The target was a bacterial protein containing a DUF664 domain, and the sequence used may represent only that domain. Its site lay along a helix near the N-terminus, the end of a later helix and the adjoining loops. The binder was a 90-residue minibinder.

Target sequence: MALEGSMERLEIIEALEQFPKILEAEVAGLTDAMLRYRPAEGEWSINEVTGHLRDVAENWYKRFYMVWSQTDPLFVSFDGEALARERAYQDARPEVFLAEMKEHTIKTVELLAHAVDWTRLGMQPGVGRRTLKQFAASLVAHEQEHLSQIRTLKSAQETGIPA

Starting binder: MKSFKEELLEFIAEKSKVAQYAIIDDFLAYIYKKGDNLTDEDKEIKIELEKILSKFDPKLVEKLYKQLDKFKYYDDGFDPREYVKRMKRR

Every structure here was computed, and every verdict on binding is a prediction from a modelled interface, with nothing measured.

At the start, binder Lys15 and Arg86 formed salt bridges with target Glu14 and Glu11, while binder Asp25 and Asp26 paired with target Arg9. Several binder side chains, including Ile23 and Tyr83, gathered around target Leu10. Each design was made from the best one so far, the incumbent, and compared with it. Changes always refer to binder residues.

## Design 1: K15P

With K15P in place, predicted binding was far weaker than for the incumbent. Binder Lys15, in a loop, had formed a salt bridge with target Glu14, and the variant could not be placed reliably on the target. Proline removes the charge and restricts the backbone, and either effect may have contributed.

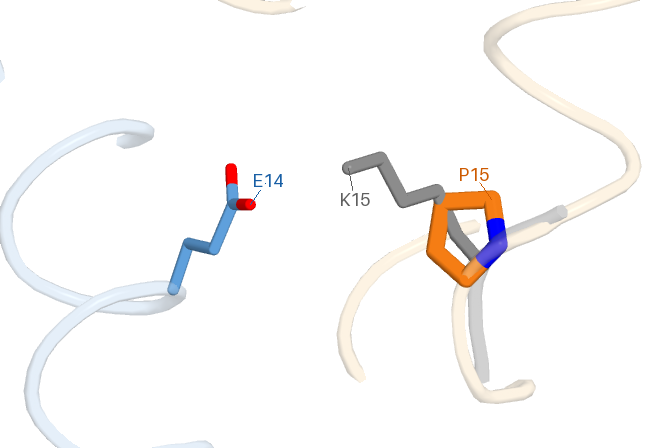
K15P near target Glu14, with the variant overlaid on the earlier pose, the old side chain in gray, the new one in orange and target residues in blue. Each close-up shows one of several predicted models, with close polar atoms joined by dashes; only those that persist from model to model count as bonds in the text.

## Design 2: S16N and K63E

Introducing S16N and K63E gave much looser predicted binding. Binder Ser16, in the same loop, had hydrogen-bonded to target Glu17, while Lys63 in helix 4 only grazed target His114. No dependable pose emerged. Asparagine's longer reach could have spoiled the hydrogen bond, or the charge reversal could have suited this acidic site poorly, but the effects were not separated.

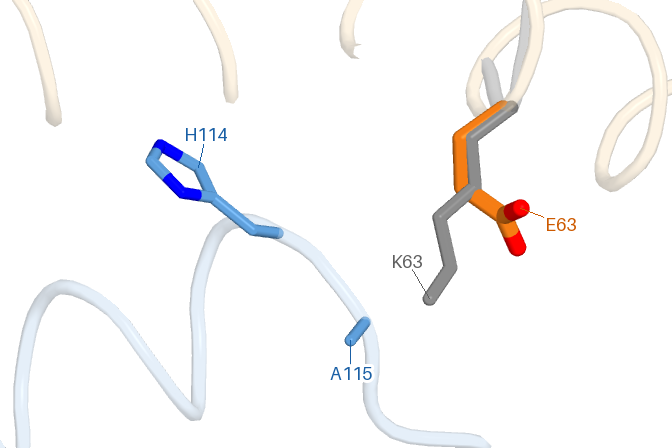
K63E near target His114 and Ala115, with the variant overlaid on the earlier pose.

## Design 3: K15R

The K15R variant was predicted to associate less readily than the incumbent. Arginine kept the positive charge that had paired with target Glu14, yet the binder's placement became uncertain. Charge alone was apparently insufficient, and lysine's slimmer tip may have fitted this loop better.

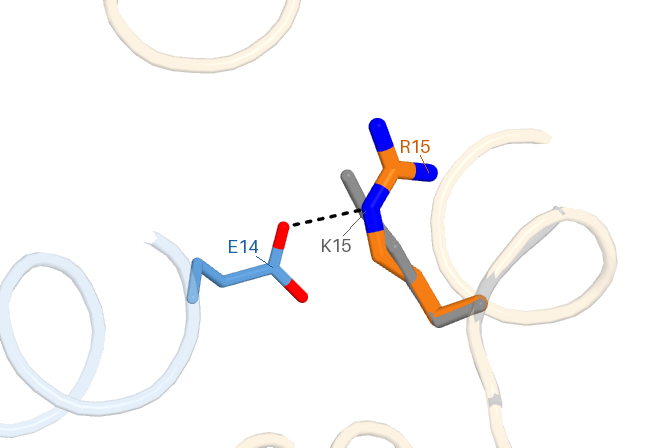
K15R beside target Glu14.

## Design 4: A22M and R86W

Together, A22M and R86W strongly disfavored binding in the model. Binder Ala22 in helix 2 had hydrogen-bonded through its backbone to target Arg9, and Arg86 in helix 5 had paired with target Glu11. The variant had no trustworthy pose. Methionine may have crowded a close approach, and tryptophan cannot make a salt bridge, so either change could have been responsible.

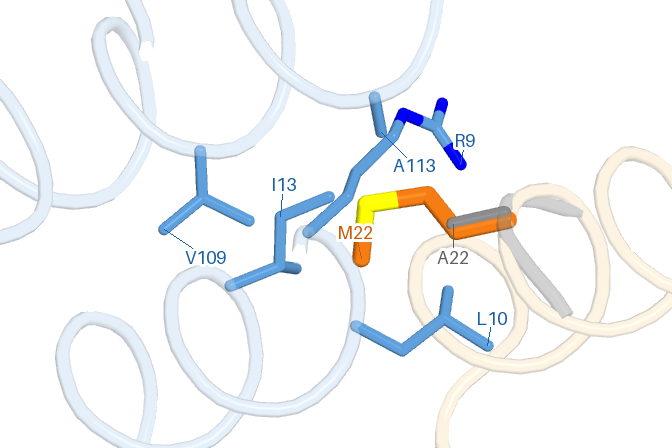
A22M among target Arg9, Leu10, Ile13, Val109 and Ala113, with the variant overlaid on the earlier pose.

## Design 5: F71H

With F71H in place, predicted binding was far stronger. Binder Phe71, in a loop, had made no lasting contact with the target, whereas histidine rested against target Val116. The binder repositioned, and its Lys72 gained a backbone-to-backbone hydrogen bond with Val116 and a salt bridge with target Asp117. Binder Tyr74 left target Trp118, and Met87 loosened from target Glu11.

A smaller, more polar ring may have let the two loops settle together, so much of the benefit could have been indirect. This design became the incumbent.

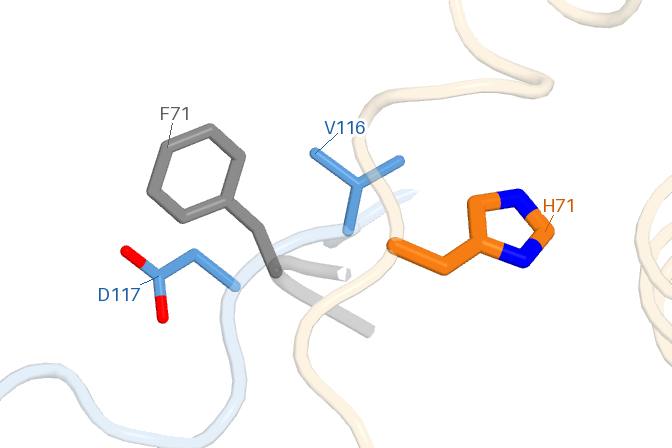
F71H beside target Val116 and Asp117.

## Design 6: A22G

Introducing A22G loosened predicted binding sharply and left no reliable pose. Glycine could in principle keep the backbone hydrogen bond to target Arg9, but it lacks alanine's methyl group and tends to destabilize helices. Binder helix 2 probably needed that small side chain for support or for a close fit.

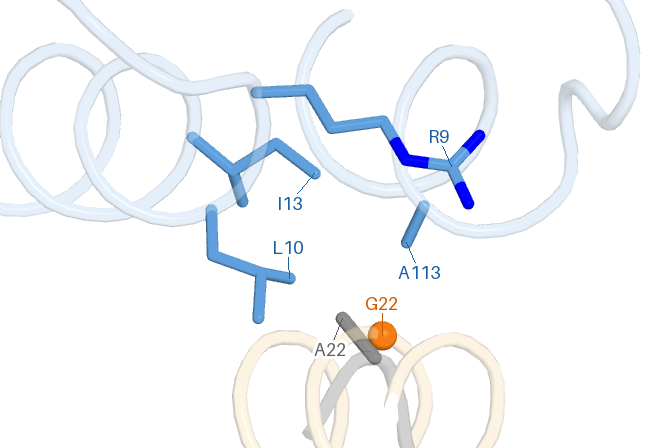
A22G among target Arg9, Leu10, Ile13 and Ala113.

## Design 7: Y74I

The Y74I variant was expected to associate less readily than the incumbent. In the incumbent, binder loop residue Tyr74 lay against target Glu8, Arg9 and Lys133, but isoleucine held on to none of them, perhaps for lack of reach.

The binder moved, breaking the salt bridge from its Lys72 to target Asp117 and the contacts of its Val18 and Asp26 with target Glu110 and Leu10, respectively. New contacts from binder Gln67 and Met87 apparently did not compensate.

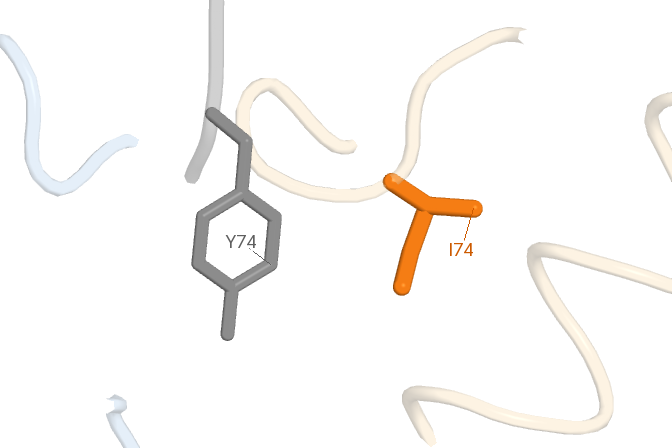
Y74I, with the old binder overlaid on the new pose and no target residue near enough to be drawn.

## Design 8: Y21K and M87F

Y21K and M87F together favored binding in the model. In binder helix 2, Tyr21 had leaned on target His114, whereas lysine formed a salt bridge with target Glu110. In helix 5, Met87 had only brushed target Glu11 and Glu14, whereas phenylalanine lay against Glu8, Leu10 and Glu11. A complementary charge and a broad nonpolar face were both plausible gains, though neither was tested alone.

The pose also adjusted. Binder Gln67 gained hydrogen bonds to the backbone of target His114 and Val116, and binder Asp25 traded its salt bridge with target Arg9 for contact with Val116. Binder His71 left Val116, and Asp26 left target Leu10. Both changes were carried forward with F71H.

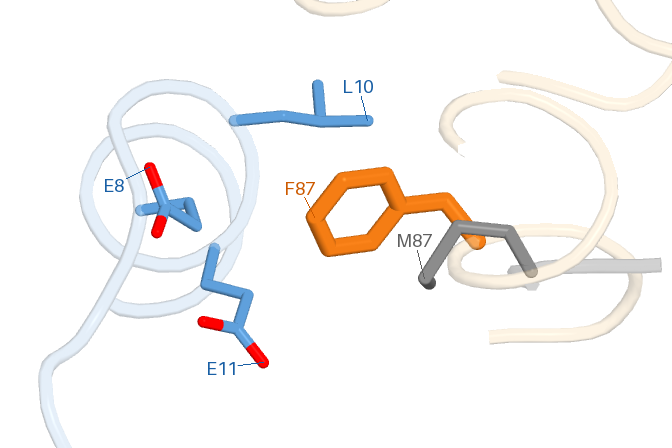
M87F beside target Glu8, Leu10 and Glu11, with the old binder overlaid on the new pose.

## Design 9: Y73K

With Y73K in place, predicted binding was about the same as for the incumbent. Binder loop residue Tyr73 had touched target Val116 and Asp117, while lysine found no stable partner, so that packing appeared dispensable. The change was not kept.

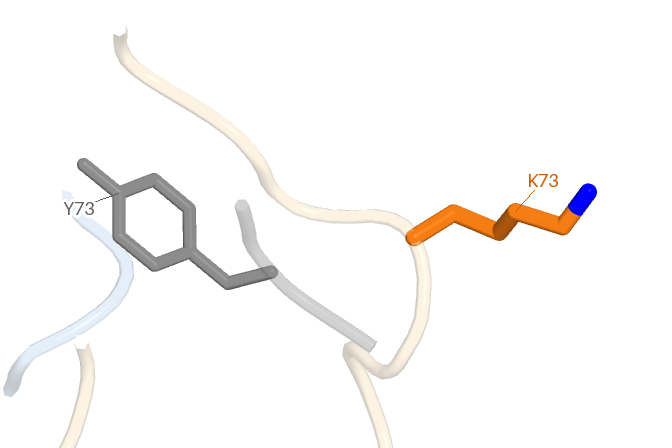
Y73K, with the old binder overlaid on the new pose and no target residue within drawing range.

## Design 10: R81K

Introducing R81K left predicted binding essentially steady. Neither side chain at this helix 5 position engaged the target consistently, and the charge was conserved. Binder His71 lost a contact with target Arg120 at no evident cost. The incumbent stayed.

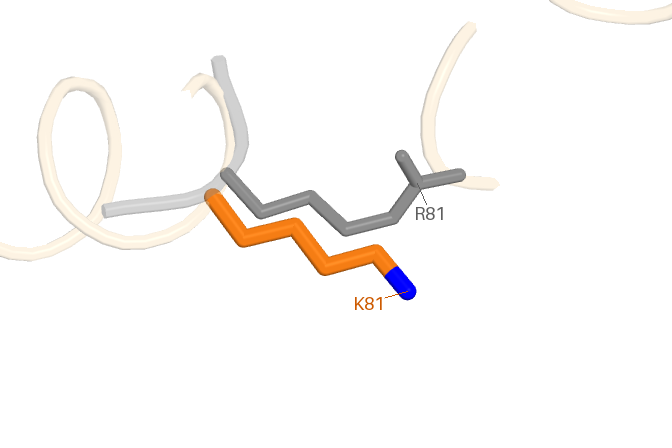
R81K, with no target residue close enough to appear.

## Design 11: A22R

The A22R variant was predicted to associate far less readily and could not be positioned with confidence. Binder Ala22 now nestled against target Ala113 as well as bonding to Arg9. Arginine probably had too little room and brought a like charge near Arg9. Taken with the glycine result, this suggested a space closely matched to a methyl group.

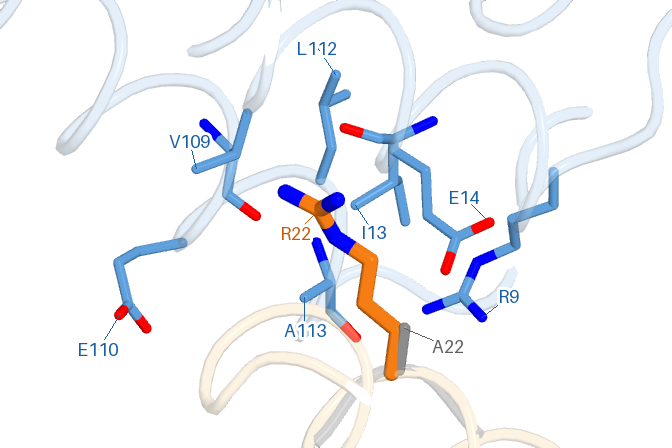
A22R among target Arg9, Ile13, Val109 and Ala113, with the variant overlaid on the earlier pose.

## Design 12: Q67W

Q67W, in binder helix 4, strongly disfavored predicted binding. Glutamine had hydrogen-bonded to the backbone of target His114 and Val116 while lying against Ala115 and Val116. Tryptophan touched target Trp68, Val116 and Asp117 but made neither bond. Binder Asp25 gained a hydrogen bond to His114, and His71 lost contact with target Arg120. Aromatic packing seemed a poor substitute for an amide that satisfied the target's exposed backbone.

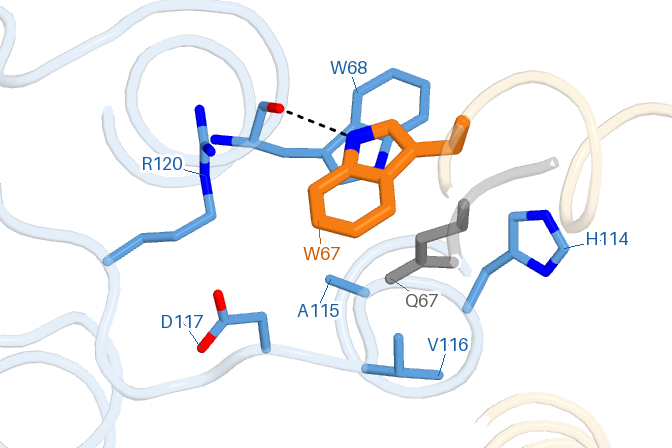
Q67W among target Trp68, His114, Ala115, Val116 and Asp117.

## Design 13: K15M

With K15M in place, predicted binding was much weaker, and the pose was unresolved. Methionine resembles lysine in shape but cannot form the salt bridge with target Glu14. Alongside the proline and arginine results, this implied that the position needed both lysine's charge and its geometry.

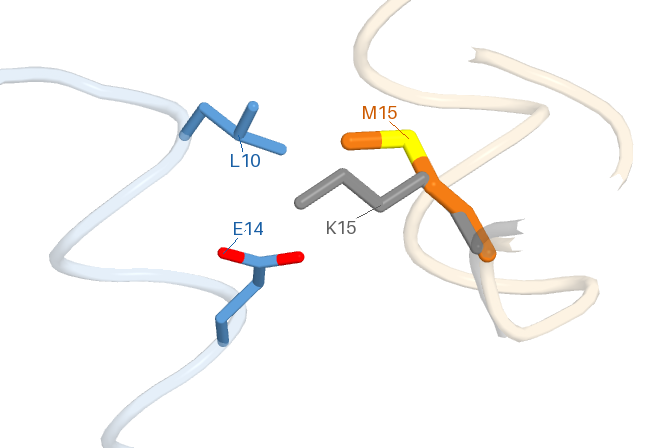
K15M near target Leu10 and Glu14, with the variant overlaid on the earlier pose.

## Design 14: A22R and F87A

Introducing A22R with F87A gave far looser predicted binding and no credible pose. Arginine again replaced the small residue facing target Arg9 and Ala113, while alanine removed the ring that covered target Glu8, Leu10 and Glu11. Because A22R alone had been so damaging, this design said little about Phe87.

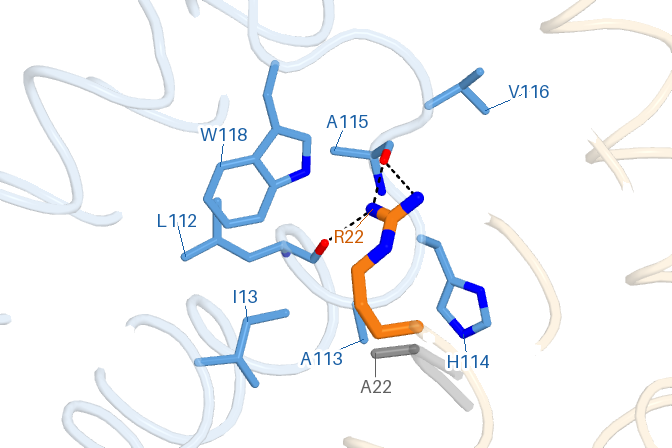
A22R near target Ile13, Leu112, Ala113, His114 and Val116.

## Design 15: D26K and L60Y

The variant carrying D26K and L60Y was expected to associate far less readily, and its placement was unreliable. Binder Asp26 in helix 2 had paired with target Arg9, so lysine would turn attraction into repulsion. Leu60 in helix 4 had only skimmed target His114, and tyrosine added bulk there. The charge reversal was the likelier cause, but it was not isolated.

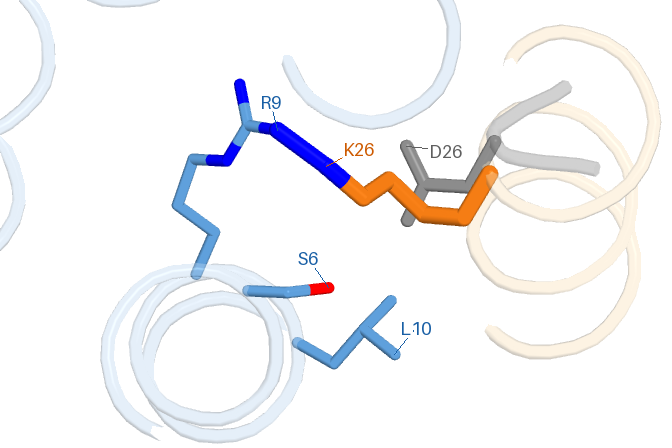
D26K near target Ser6, Arg9 and Leu10.

## Design 16: A22D and I23Y

A22D and I23Y, in binder helix 2, heavily disfavored binding in the model, leaving no convincing pose. Aspartate put a charge where a methyl group had met target Ala113, and tyrosine enlarged the side chain that had fitted against target Leu10. Crowding was a plausible explanation, though either change might have caused it.

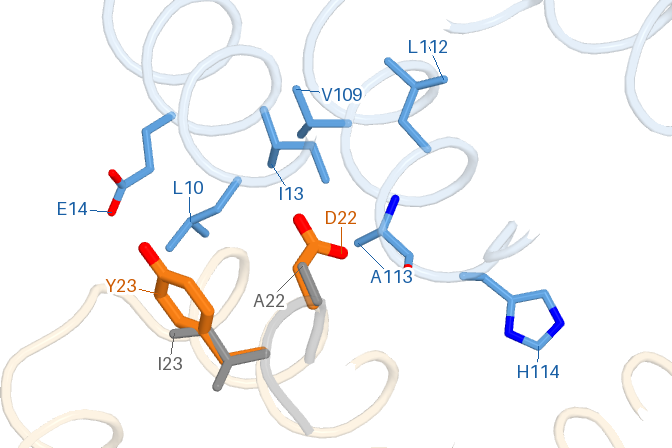
A22D and I23Y near target Leu10, Ile13, Val109 and Ala113, with the variant overlaid on the earlier pose.

## Design 17: D25N

With D25N in place, predicted binding was stronger. Binder Asp25 in helix 2, no longer paired with target Arg9, had simply rested against target Val116. Asparagine instead hydrogen-bonded to the backbone of target Ala113. Its amide can donate to a backbone carbonyl, which a charged carboxylate cannot, and this probably explained the gain. The design became the incumbent.

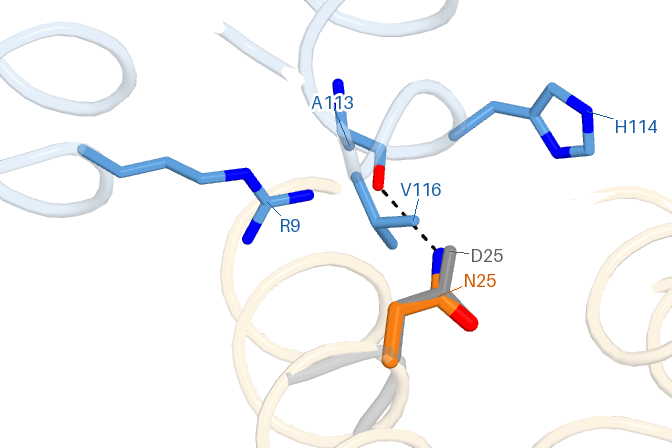
D25N among target Arg9, Ala113, His114 and Val116.

## Design 18: Y83H

Introducing Y83H loosened predicted binding. Binder Tyr83 in helix 5 had covered target Leu10, whereas histidine touched target Glu8 instead. Binder Phe11 picked up contact with Leu10, apparently without making up the loss. The smaller, more polar ring was probably a poorer partner for leucine, and the change was dropped.

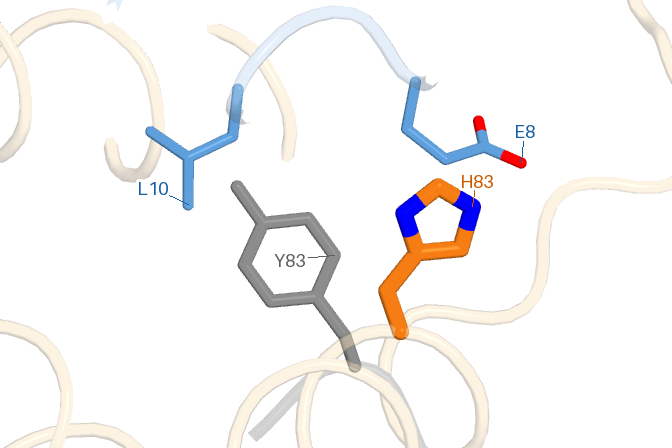
Y83H beside target Glu8 and Leu10.

## The resulting binder

The best design overall was design 17, carrying Y21K, D25N, F71H and M87F. It was predicted to bind far better than the starting binder, with a confidently modelled interface.

Final binder: MKSFKEELLEFIAEKSKVAQKAIINDFLAYIYKKGDNLTDEDKEIKIELEKILSKFDPKLVEKLYKQLDKHKYYDDGFDPREYVKRFKRR

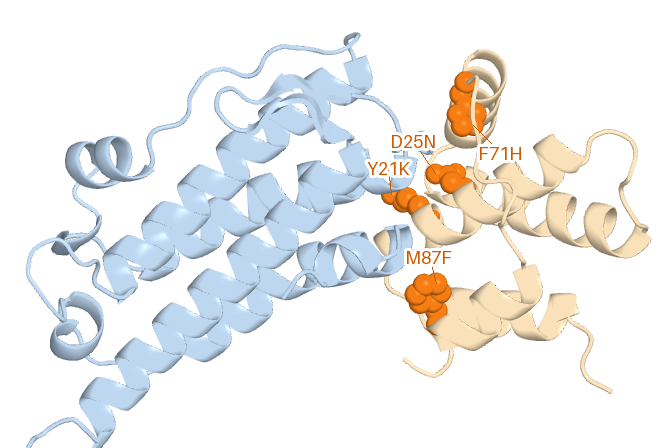
The whole final complex, with the target in pale blue, the binder in pale orange and the side chains that differ from the start as orange spheres.

## What the target wants

The predictions favored a nonpolar cover for target Leu10, supplied by binder Ile23, Tyr83 and Phe87, with complementary charges around it. Binder Lys15, Lys21 and Arg86 met target Glu14, Glu110 and Glu11, respectively, and binder Asp26 met target Arg9. Binder Ser16 bonded to target Glu17, and Val18 lay against target Val109 and Glu110. Among these, only Lys15 and Tyr83 were tested by single changes, so the case for the others was less direct.

Along target Ala113 to Asp117, the models favored modest polar side chains. Binder Asn25 and Gln67 offered amides to the target backbone, and His71, which ended up against Asp117, did much better than phenylalanine. Binder position 22 called for alanine, as every design that replaced it fared far worse.

The predictions argued against replacing Lys15, even with arginine, putting tryptophan at position 67, or shrinking the ring at position 83. Isoleucine at position 74 was unfavorable in the pose where it was tried, and a positive charge facing target Arg9 also looked unwise. Binder positions 73 and 81 each tolerated lysine without a predicted gain.